# A minibinder for a YCII-related domain-containing protein

The starting design is an 84-residue minibinder that rests its second and third helices against its target, a YCII-related domain-containing protein. Every structure and binding effect described here is predicted by computation rather than measured.

Target sequence: MFIVTVTYTAPLEDVEPLRPAHGDWLKQQIARRTLLVAGRQKALTGGVYLAPQMPVEDLGRLLATDPYVVGGVADHTVTEFTPHLVVPGLEALTVYE

Starting design: GLEELIKIIKKLIKIAEKVIKETGNKEFKEKLRNIIISFKSVIKEIKEGGNPEFIIDYYRDIADNLKDVLEEAEEEKKTGKDNN

Folding the sequences together gives this model.
Amino acid sequence: MFIVTVTYTAPLEDVEPLRPAHGDWLKQQIARRTLLVAGRQKALTGGVYLAPQMPVEDLGRLLATDPYVVGGVADHTVTEFTPHLVVPGLEALTVYE
Amino acid sequence: GLEELIKIIKKLIKIAEKVIKETGNKEFKEKLRNIIISFKSVIKEIKEGGNPEFIIDYYRDIADNLKDVLEEAEEEKKTGKDNN
Repeated sequence: MFIVTVTYTAPLEDVEPLRPAHGDWLKQQIARRTLLVAGRQKALTGGVYLAPQMPVEDLGRLLATDPYVVGGVADHTVTEFTPHLVVPGLEALTVYE
Repeated sequence: GLEELIKIIKKLIKIAEKVIKETGNKEFKEKLRNIIISFKSVIKEIKEGGNPEFIIDYYRDIADNLKDVLEEAEEEKKTGKDNN
């Protein structure tokens, strides 16, 4: 799985016009299950996504379509991890089977 | 329903503008200016018929951020006035 951290790299005046399109993009990724969770950082400095396991190159191509990246107002940082422990109902995320 | 939110946001912008005039701290001024930009963007999005769920969620995040900045600004003001 992947944690994706999103950090604004432009003034907020440049980010805000793109936010509605970015929100629509997030909704599409949740519906497609290419992202599992998406949230806003509390300091309003960016966002955080949880992505399912996929080839990292495919995640890179997906993230390049984010309106914030297309518009040049945010960067993504990607951390890959293995979900060994999950709450009841999320066991399918583990790899121990 | 979102017309009432516009009225609330305009009041919050006035509060932020007042603190900007009162504080000498450039960091608080910049944070509050950014909050005002975001609130104005929410007002525009409401008027353009944007997604109500996205509007309300973003409003809550901005309002929480405003609350935090106002608390920090008030603590700095007390420290500068009450340290003696």

On binder helix 2, N34 and I37 lie against target L12, S38 and S41 hydrogen-bond to target E16, and E45 pairs with target R19. On helix 3, binder F54, Y58, D61 and N65 span a surface running from target K27 past R40 to L44. This design is the current lead as the rounds begin.

## Round 1: E45→Q

Binder E45, on helix 2, forms a salt bridge with target R19. The E45→Q variant is predicted to bind less tightly than the current lead and is dropped. It cannot be placed reliably on the target, so its contacts are unknown. Glutamine is similar in size but neutral, which suggests that the charge matters.

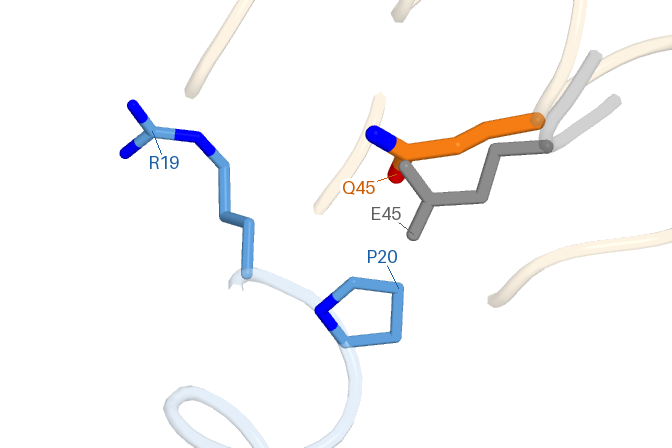
E45→Q beside target R19 and P20, with the old side chain gray, the new one orange and target residues blue. The close-ups each come from a single predicted structure, whose polar contacts are dashed; some don't hold up in repeat predictions, and the text doesn't count them.

## Round 2: Y58→I

Binder Y58, on helix 3, lies against target E16, R19 and R40 and hydrogen-bonds to E16. With Y58→I in place, the binder falls far below the current lead in predicted affinity. No dependable complex emerges. A short, branched isoleucine probably supplies neither tyrosine's reach nor its hydrogen bond.

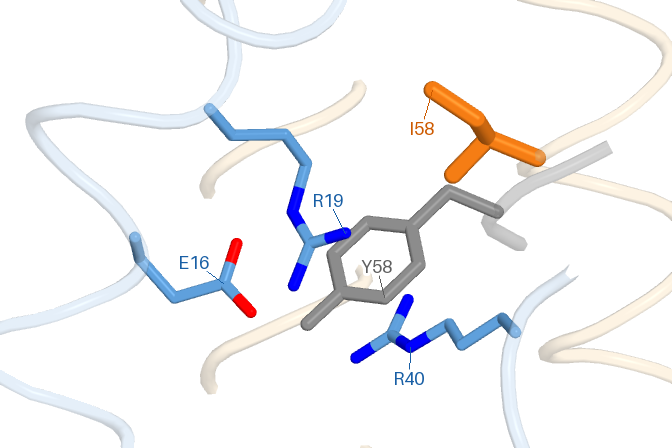
Y58→I with target E16, R19 and R40.

## Round 3: Y58→F

This change keeps the ring of binder Y58 and removes the hydroxyl that bonds to target E16. Predicted affinity is compromised, so tyrosine stays. The bound arrangement is uncertain, but a milder loss than with isoleucine suggests that ring and hydroxyl both contribute.

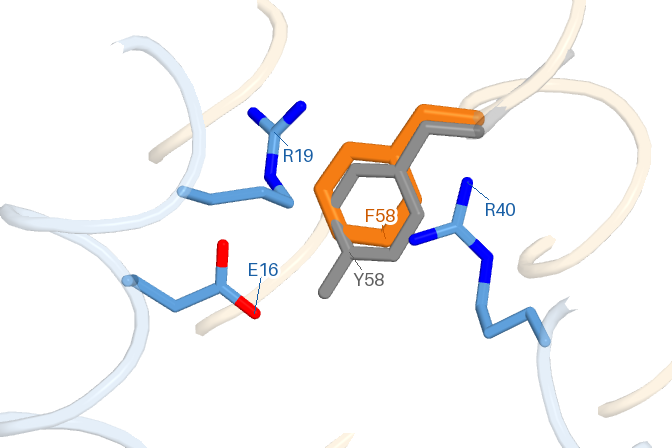
Y58→F with target E16, R19 and R40.

## Round 4: Y58→E

Glutamate replaces the binder ring that sits among target E16, R19 and R40. The expected effect on affinity is strongly detrimental, and the current lead stands. There is no trustworthy structure to inspect, though losing the ring and bringing an acid near target E16 could outweigh any attraction to the arginines.

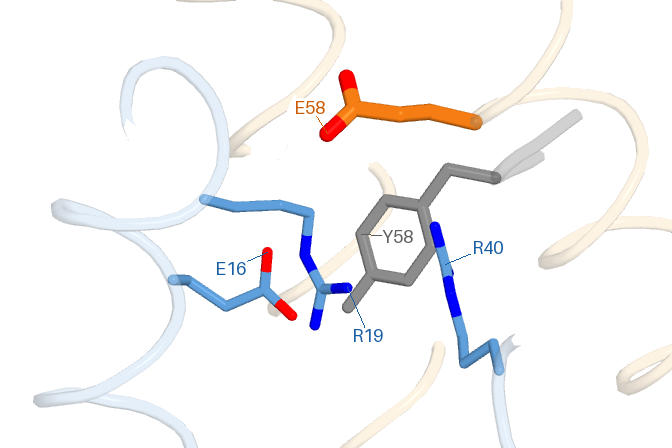
Y58→E with target E16, R19 and R40.

## Round 5: F54→W

Binder F54, on helix 3, touches target G23, D24 and K27. The F54→W variant is predicted to bind about as tightly as the current lead and is not kept. Tryptophan touches only K27, and binder D61 stops resting against target R40. A larger ring apparently adds little here.

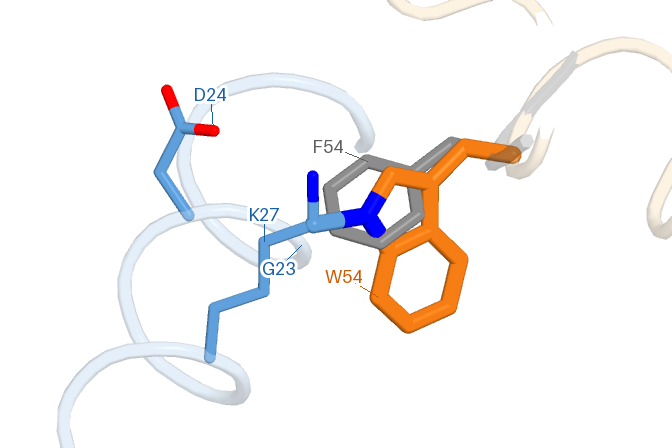
F54→W with target G23, D24 and K27.

## Round 6: S41→F

Binder S41, on helix 2, hydrogen-bonds to target E16 and R19. With S41→F in place, the binder roughly matches the current lead in computed affinity, so serine stays.

The ring lies on target E16, P17 and P20. Binder F54 shifts toward target R19 and P20, and binder Y58 gains a hydrogen bond to R19, while binder E45 loses its salt bridge. These gains and losses plausibly cancel.

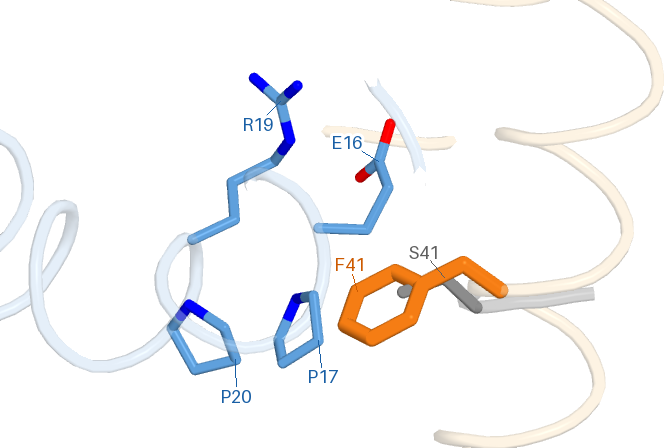
S41→F with target E16, P17, R19 and P20.

## Round 7: N65→Y

Binder N65, on helix 3, touches L44 in a target loop. Predicted affinity for N65→Y is greatly improved, and this variant becomes the current lead. Tyrosine spreads across target K42, A43 and L44. Its broad ring probably buries nonpolar surface, including the lysine's hydrocarbon stem, that asparagine is too small and polar to cover.

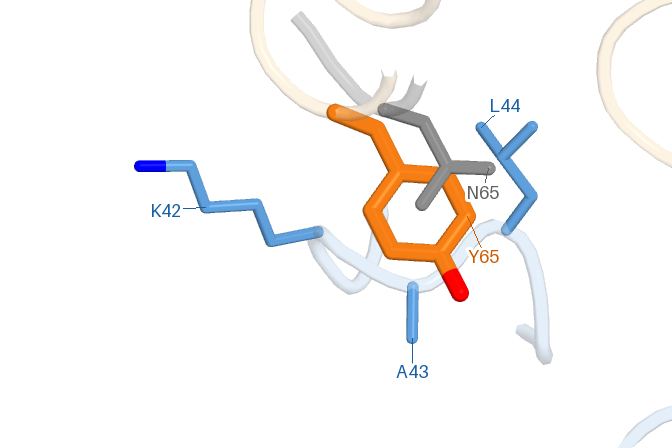
N65→Y with target K42, A43 and L44.

## Round 8: Y58→W

Binder Y58 still bonds to target E16 and leans on R19 and R40. The computed effect of Y58→W on affinity is detrimental, and the change is discarded.

Tryptophan touches target E16, R19 and P20, giving up R40 and the hydrogen bond. Binder E45 and F54 gain contact with target P20, but E45 loses its salt bridge and binder S41 its hydrogen bonds. The extra bulk seems to disturb this polar network.

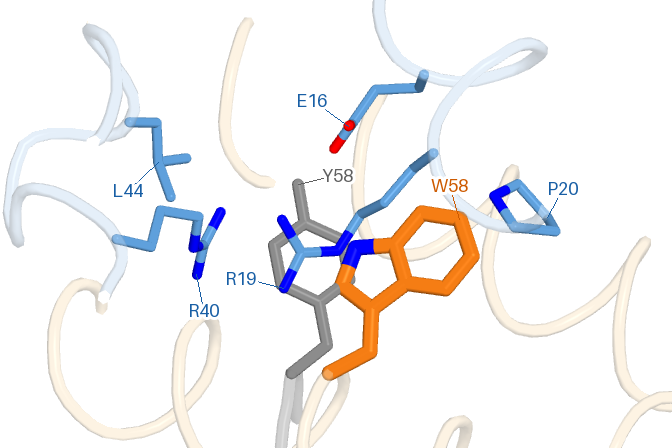
Y58→W with target E16, R19, P20, R40 and L44.

## Round 9: D64→Y

Binder D64, on helix 3, only grazes target K42. The D64→Y variant is expected to bind about as tightly as the current lead, which stays. Both the tyrosine and binder D68 now rest against K42, perhaps just compensating for the loss of an acid near that lysine.

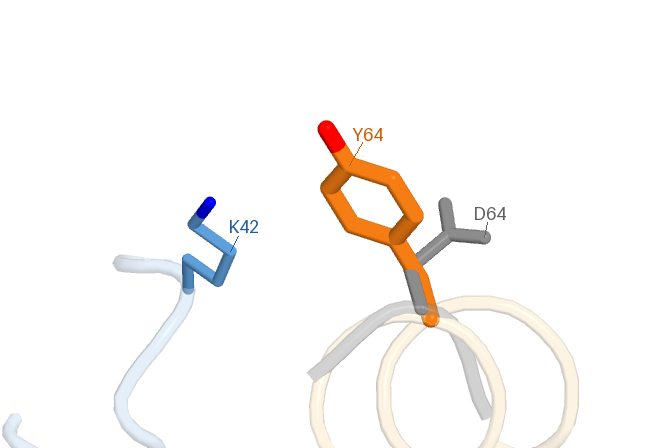
D64→Y with target K42.

## Round 10: Y58→F

The binder hydroxyl that bonds to target E16 is removed again, now with binder Y65 present. With Y58→F in place, the binder is predicted to underperform the current lead. The ring still touches target E16, R19 and R40, but its hydrogen bond is gone, as is the one from binder S38 to E16. This strengthens the case for the hydroxyl.

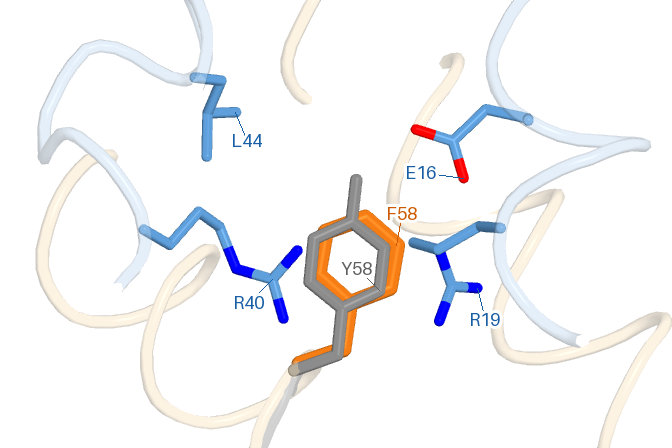
Y58→F with target E16, R19, R40 and L44.

## Round 11: F54→N

In the current lead, binder F54 touches target G23 and K27. Modelled affinity for F54→N is essentially unaltered, and the change is not carried forward. Asparagine hydrogen-bonds to K27, suggesting that a polar contact can stand in for the ring.

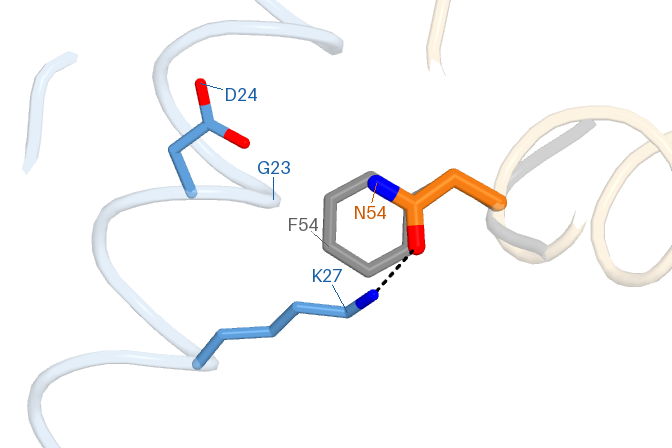
F54→N with target G23, D24 and K27.

## Round 12: D64→W

Tryptophan replaces binder D64, which makes only glancing contact with target K42. No appreciable effect on affinity is expected, so aspartate stays. The new ring and binder D68 both meet K42, as in round 9. More contact with this lysine alone appears to bring no net gain.

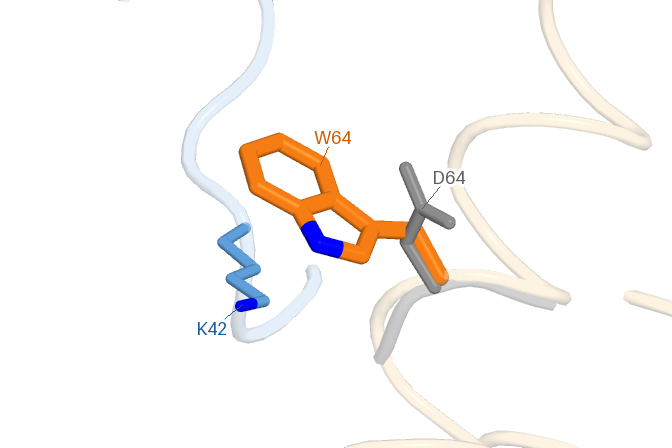
D64→W with target K42.

## Round 13: I35→R

Binder I35, on helix 2, scarcely reaches target L44. The I35→R variant is predicted to bind far less tightly than the current lead and is dropped. It has no reliable placement, and the contacts do not explain the loss. Isoleucine may support the binder's own core, where a charge would be costly.

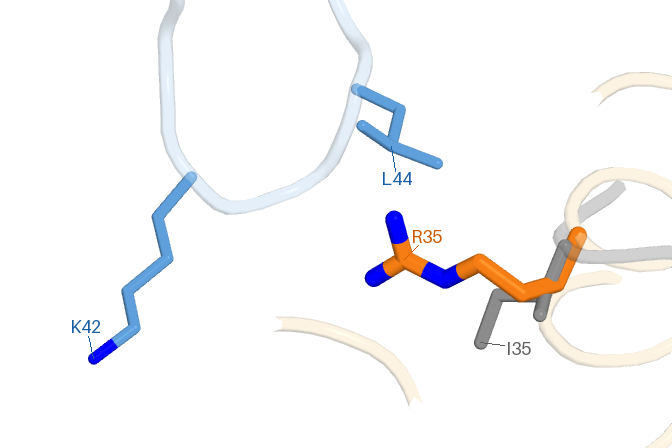
I35→R, overlaid on the earlier design's bound position, with target K42 and L44.

## Round 14: F54→K

Lysine replaces the binder ring lying against target G23 and K27. With F54→K in place, the binder trails the current lead in predicted affinity. The lysine forms a salt bridge with target D24, but placing a positive charge near target K27 may cost more than that pairing returns.

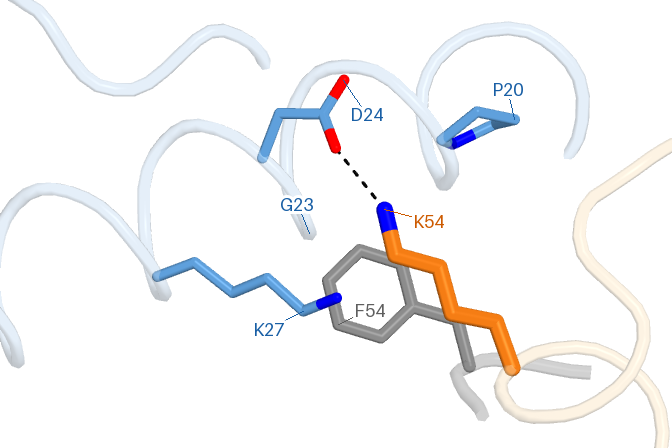
F54→K with target P20, G23, D24 and K27.

## Round 15: D61→Y

Binder D61, on helix 3, rests against target R40 and forms a salt bridge with it. Computed affinity for D61→Y is improved, and the change joins N65→Y in the current lead.

Tyrosine lies along target R40, Q41, K42 and L44 and hydrogen-bonds to the backbone of Q41 and L44. Binder D57 takes over the bridge to R40 and binder D68 meets K42, although binder S41 loses its bond to target R19. The gain probably comes from gripping the loop while R40 keeps an acidic partner.

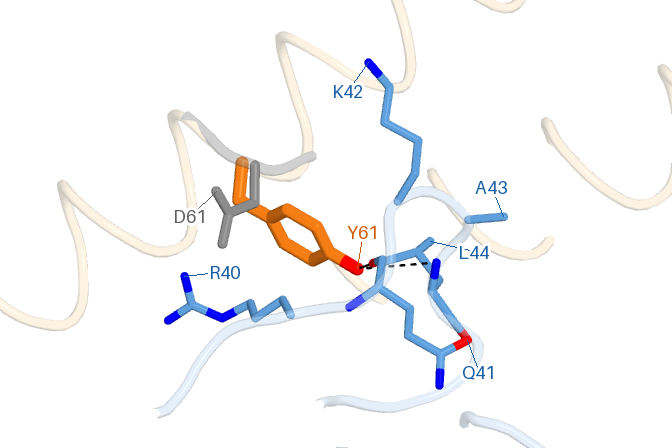
D61→Y with target R40, Q41, K42, A43 and L44.

## Round 16: S38→F

Binder S38, on helix 2, hydrogen-bonds to target E16. The predicted effect of S38→F on affinity is severely detrimental, so serine stays. Phenylalanine touches target L12, E16 and L44 without that bond, and binder Y61 and D68 lose contact with target K42. The ring likely crowds a site suited to a small polar group.

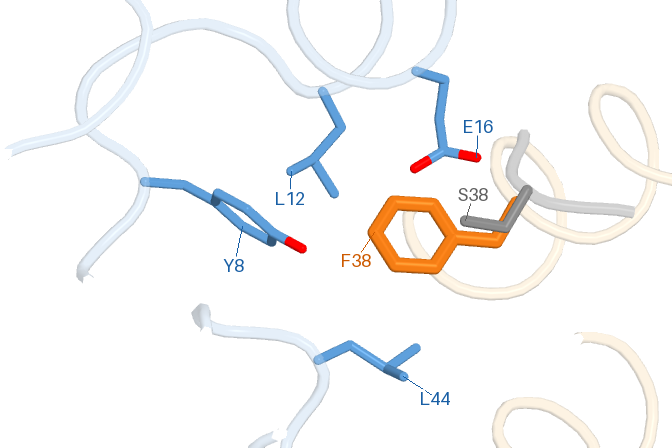
S38→F with target Y8, L12, E16 and L44.

## Round 17: Y58→E

With binder Y61 and Y65 present, glutamate again replaces the ring among target E16, R19 and R40. The Y58→E variant is predicted to bind far less tightly than the current lead. It forms salt bridges with both arginines but sits close to the like-charged E16, and binder D57 loses its bridge to R40. Repulsion and the missing ring probably overwhelm the new pairings.

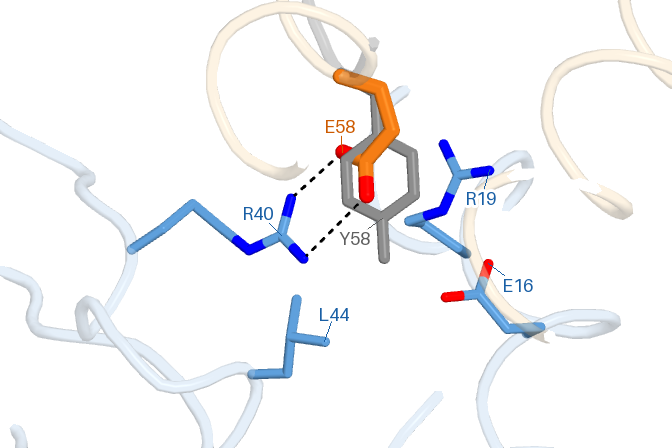
Y58→E with target E16, R19, R40 and L44.

## Round 18: F54→D

Binder F54 now touches only target K27. With F54→D in place, the binder is predicted to outperform the current lead, and replaces it. Aspartate forms a salt bridge with K27 despite the nearby negative charge of target D24, while binder D68 no longer nestles against target K42. Since tryptophan and asparagine make little difference and lysine hurts, charge seems to matter more than size here.

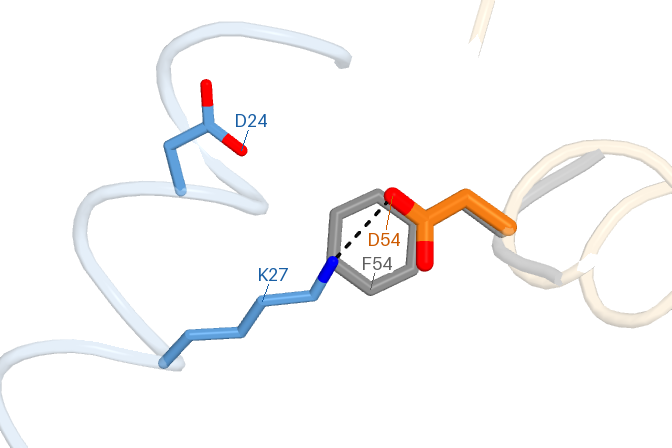
F54→D with target D24 and K27.

## The final design

The best design carries F54→D + D61→Y + N65→Y, all on helix 3. It is predicted to bind far better than the start, with a confidently modelled interface.

Final sequence: GLEELIKIIKKLIKIAEKVIKETGNKEFKEKLRNIIISFKSVIKEIKEGGNPEDIIDYYRYIADYLKDVLEEAEEEKKTGKDNN

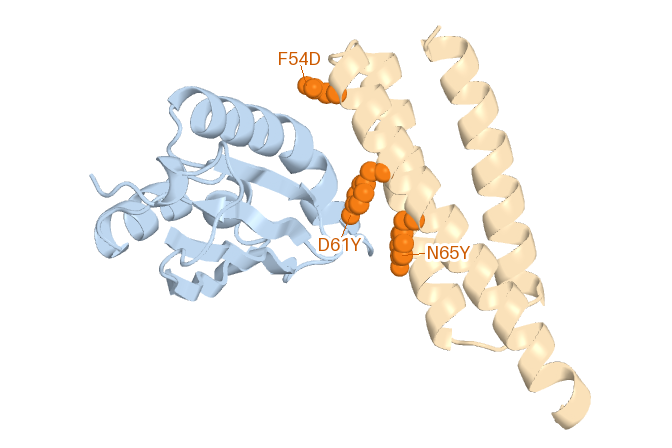
The final complex, with the target pale blue, the binder pale orange and the side chains that differ from the start as orange spheres.

## What this target wants from a binder

The predictions favor tyrosines along binder helix 3. Y58 lies among target E16, R19 and R40 and seems to need both ring and hydroxyl, since every replacement tried fares worse. Binder Y61 and Y65 cover the target loop from Q41 to L44, with Y61 also bonding to its backbone.

Around these rings, the predictions favor acids facing the target's basic residues: binder E45 to target R19, D54 to K27, and D57 to R40. Binder D64 and D68 pair with target K42 in the final model, though aromatics at 64 do about as well. On helix 2, binder N34 and I37 cover target L12, and position 38 suits a small hydrogen-bond donor for target E16, while position 41 tolerates a ring.

The computed outcomes argue against a bulky ring at binder position 38, arginine at 35, lysine at 54, an acid at 58 and removal of the charge at 45. They also caution against judging a change by its new salt bridges alone, without weighing the neighboring charges and the contacts it gives up.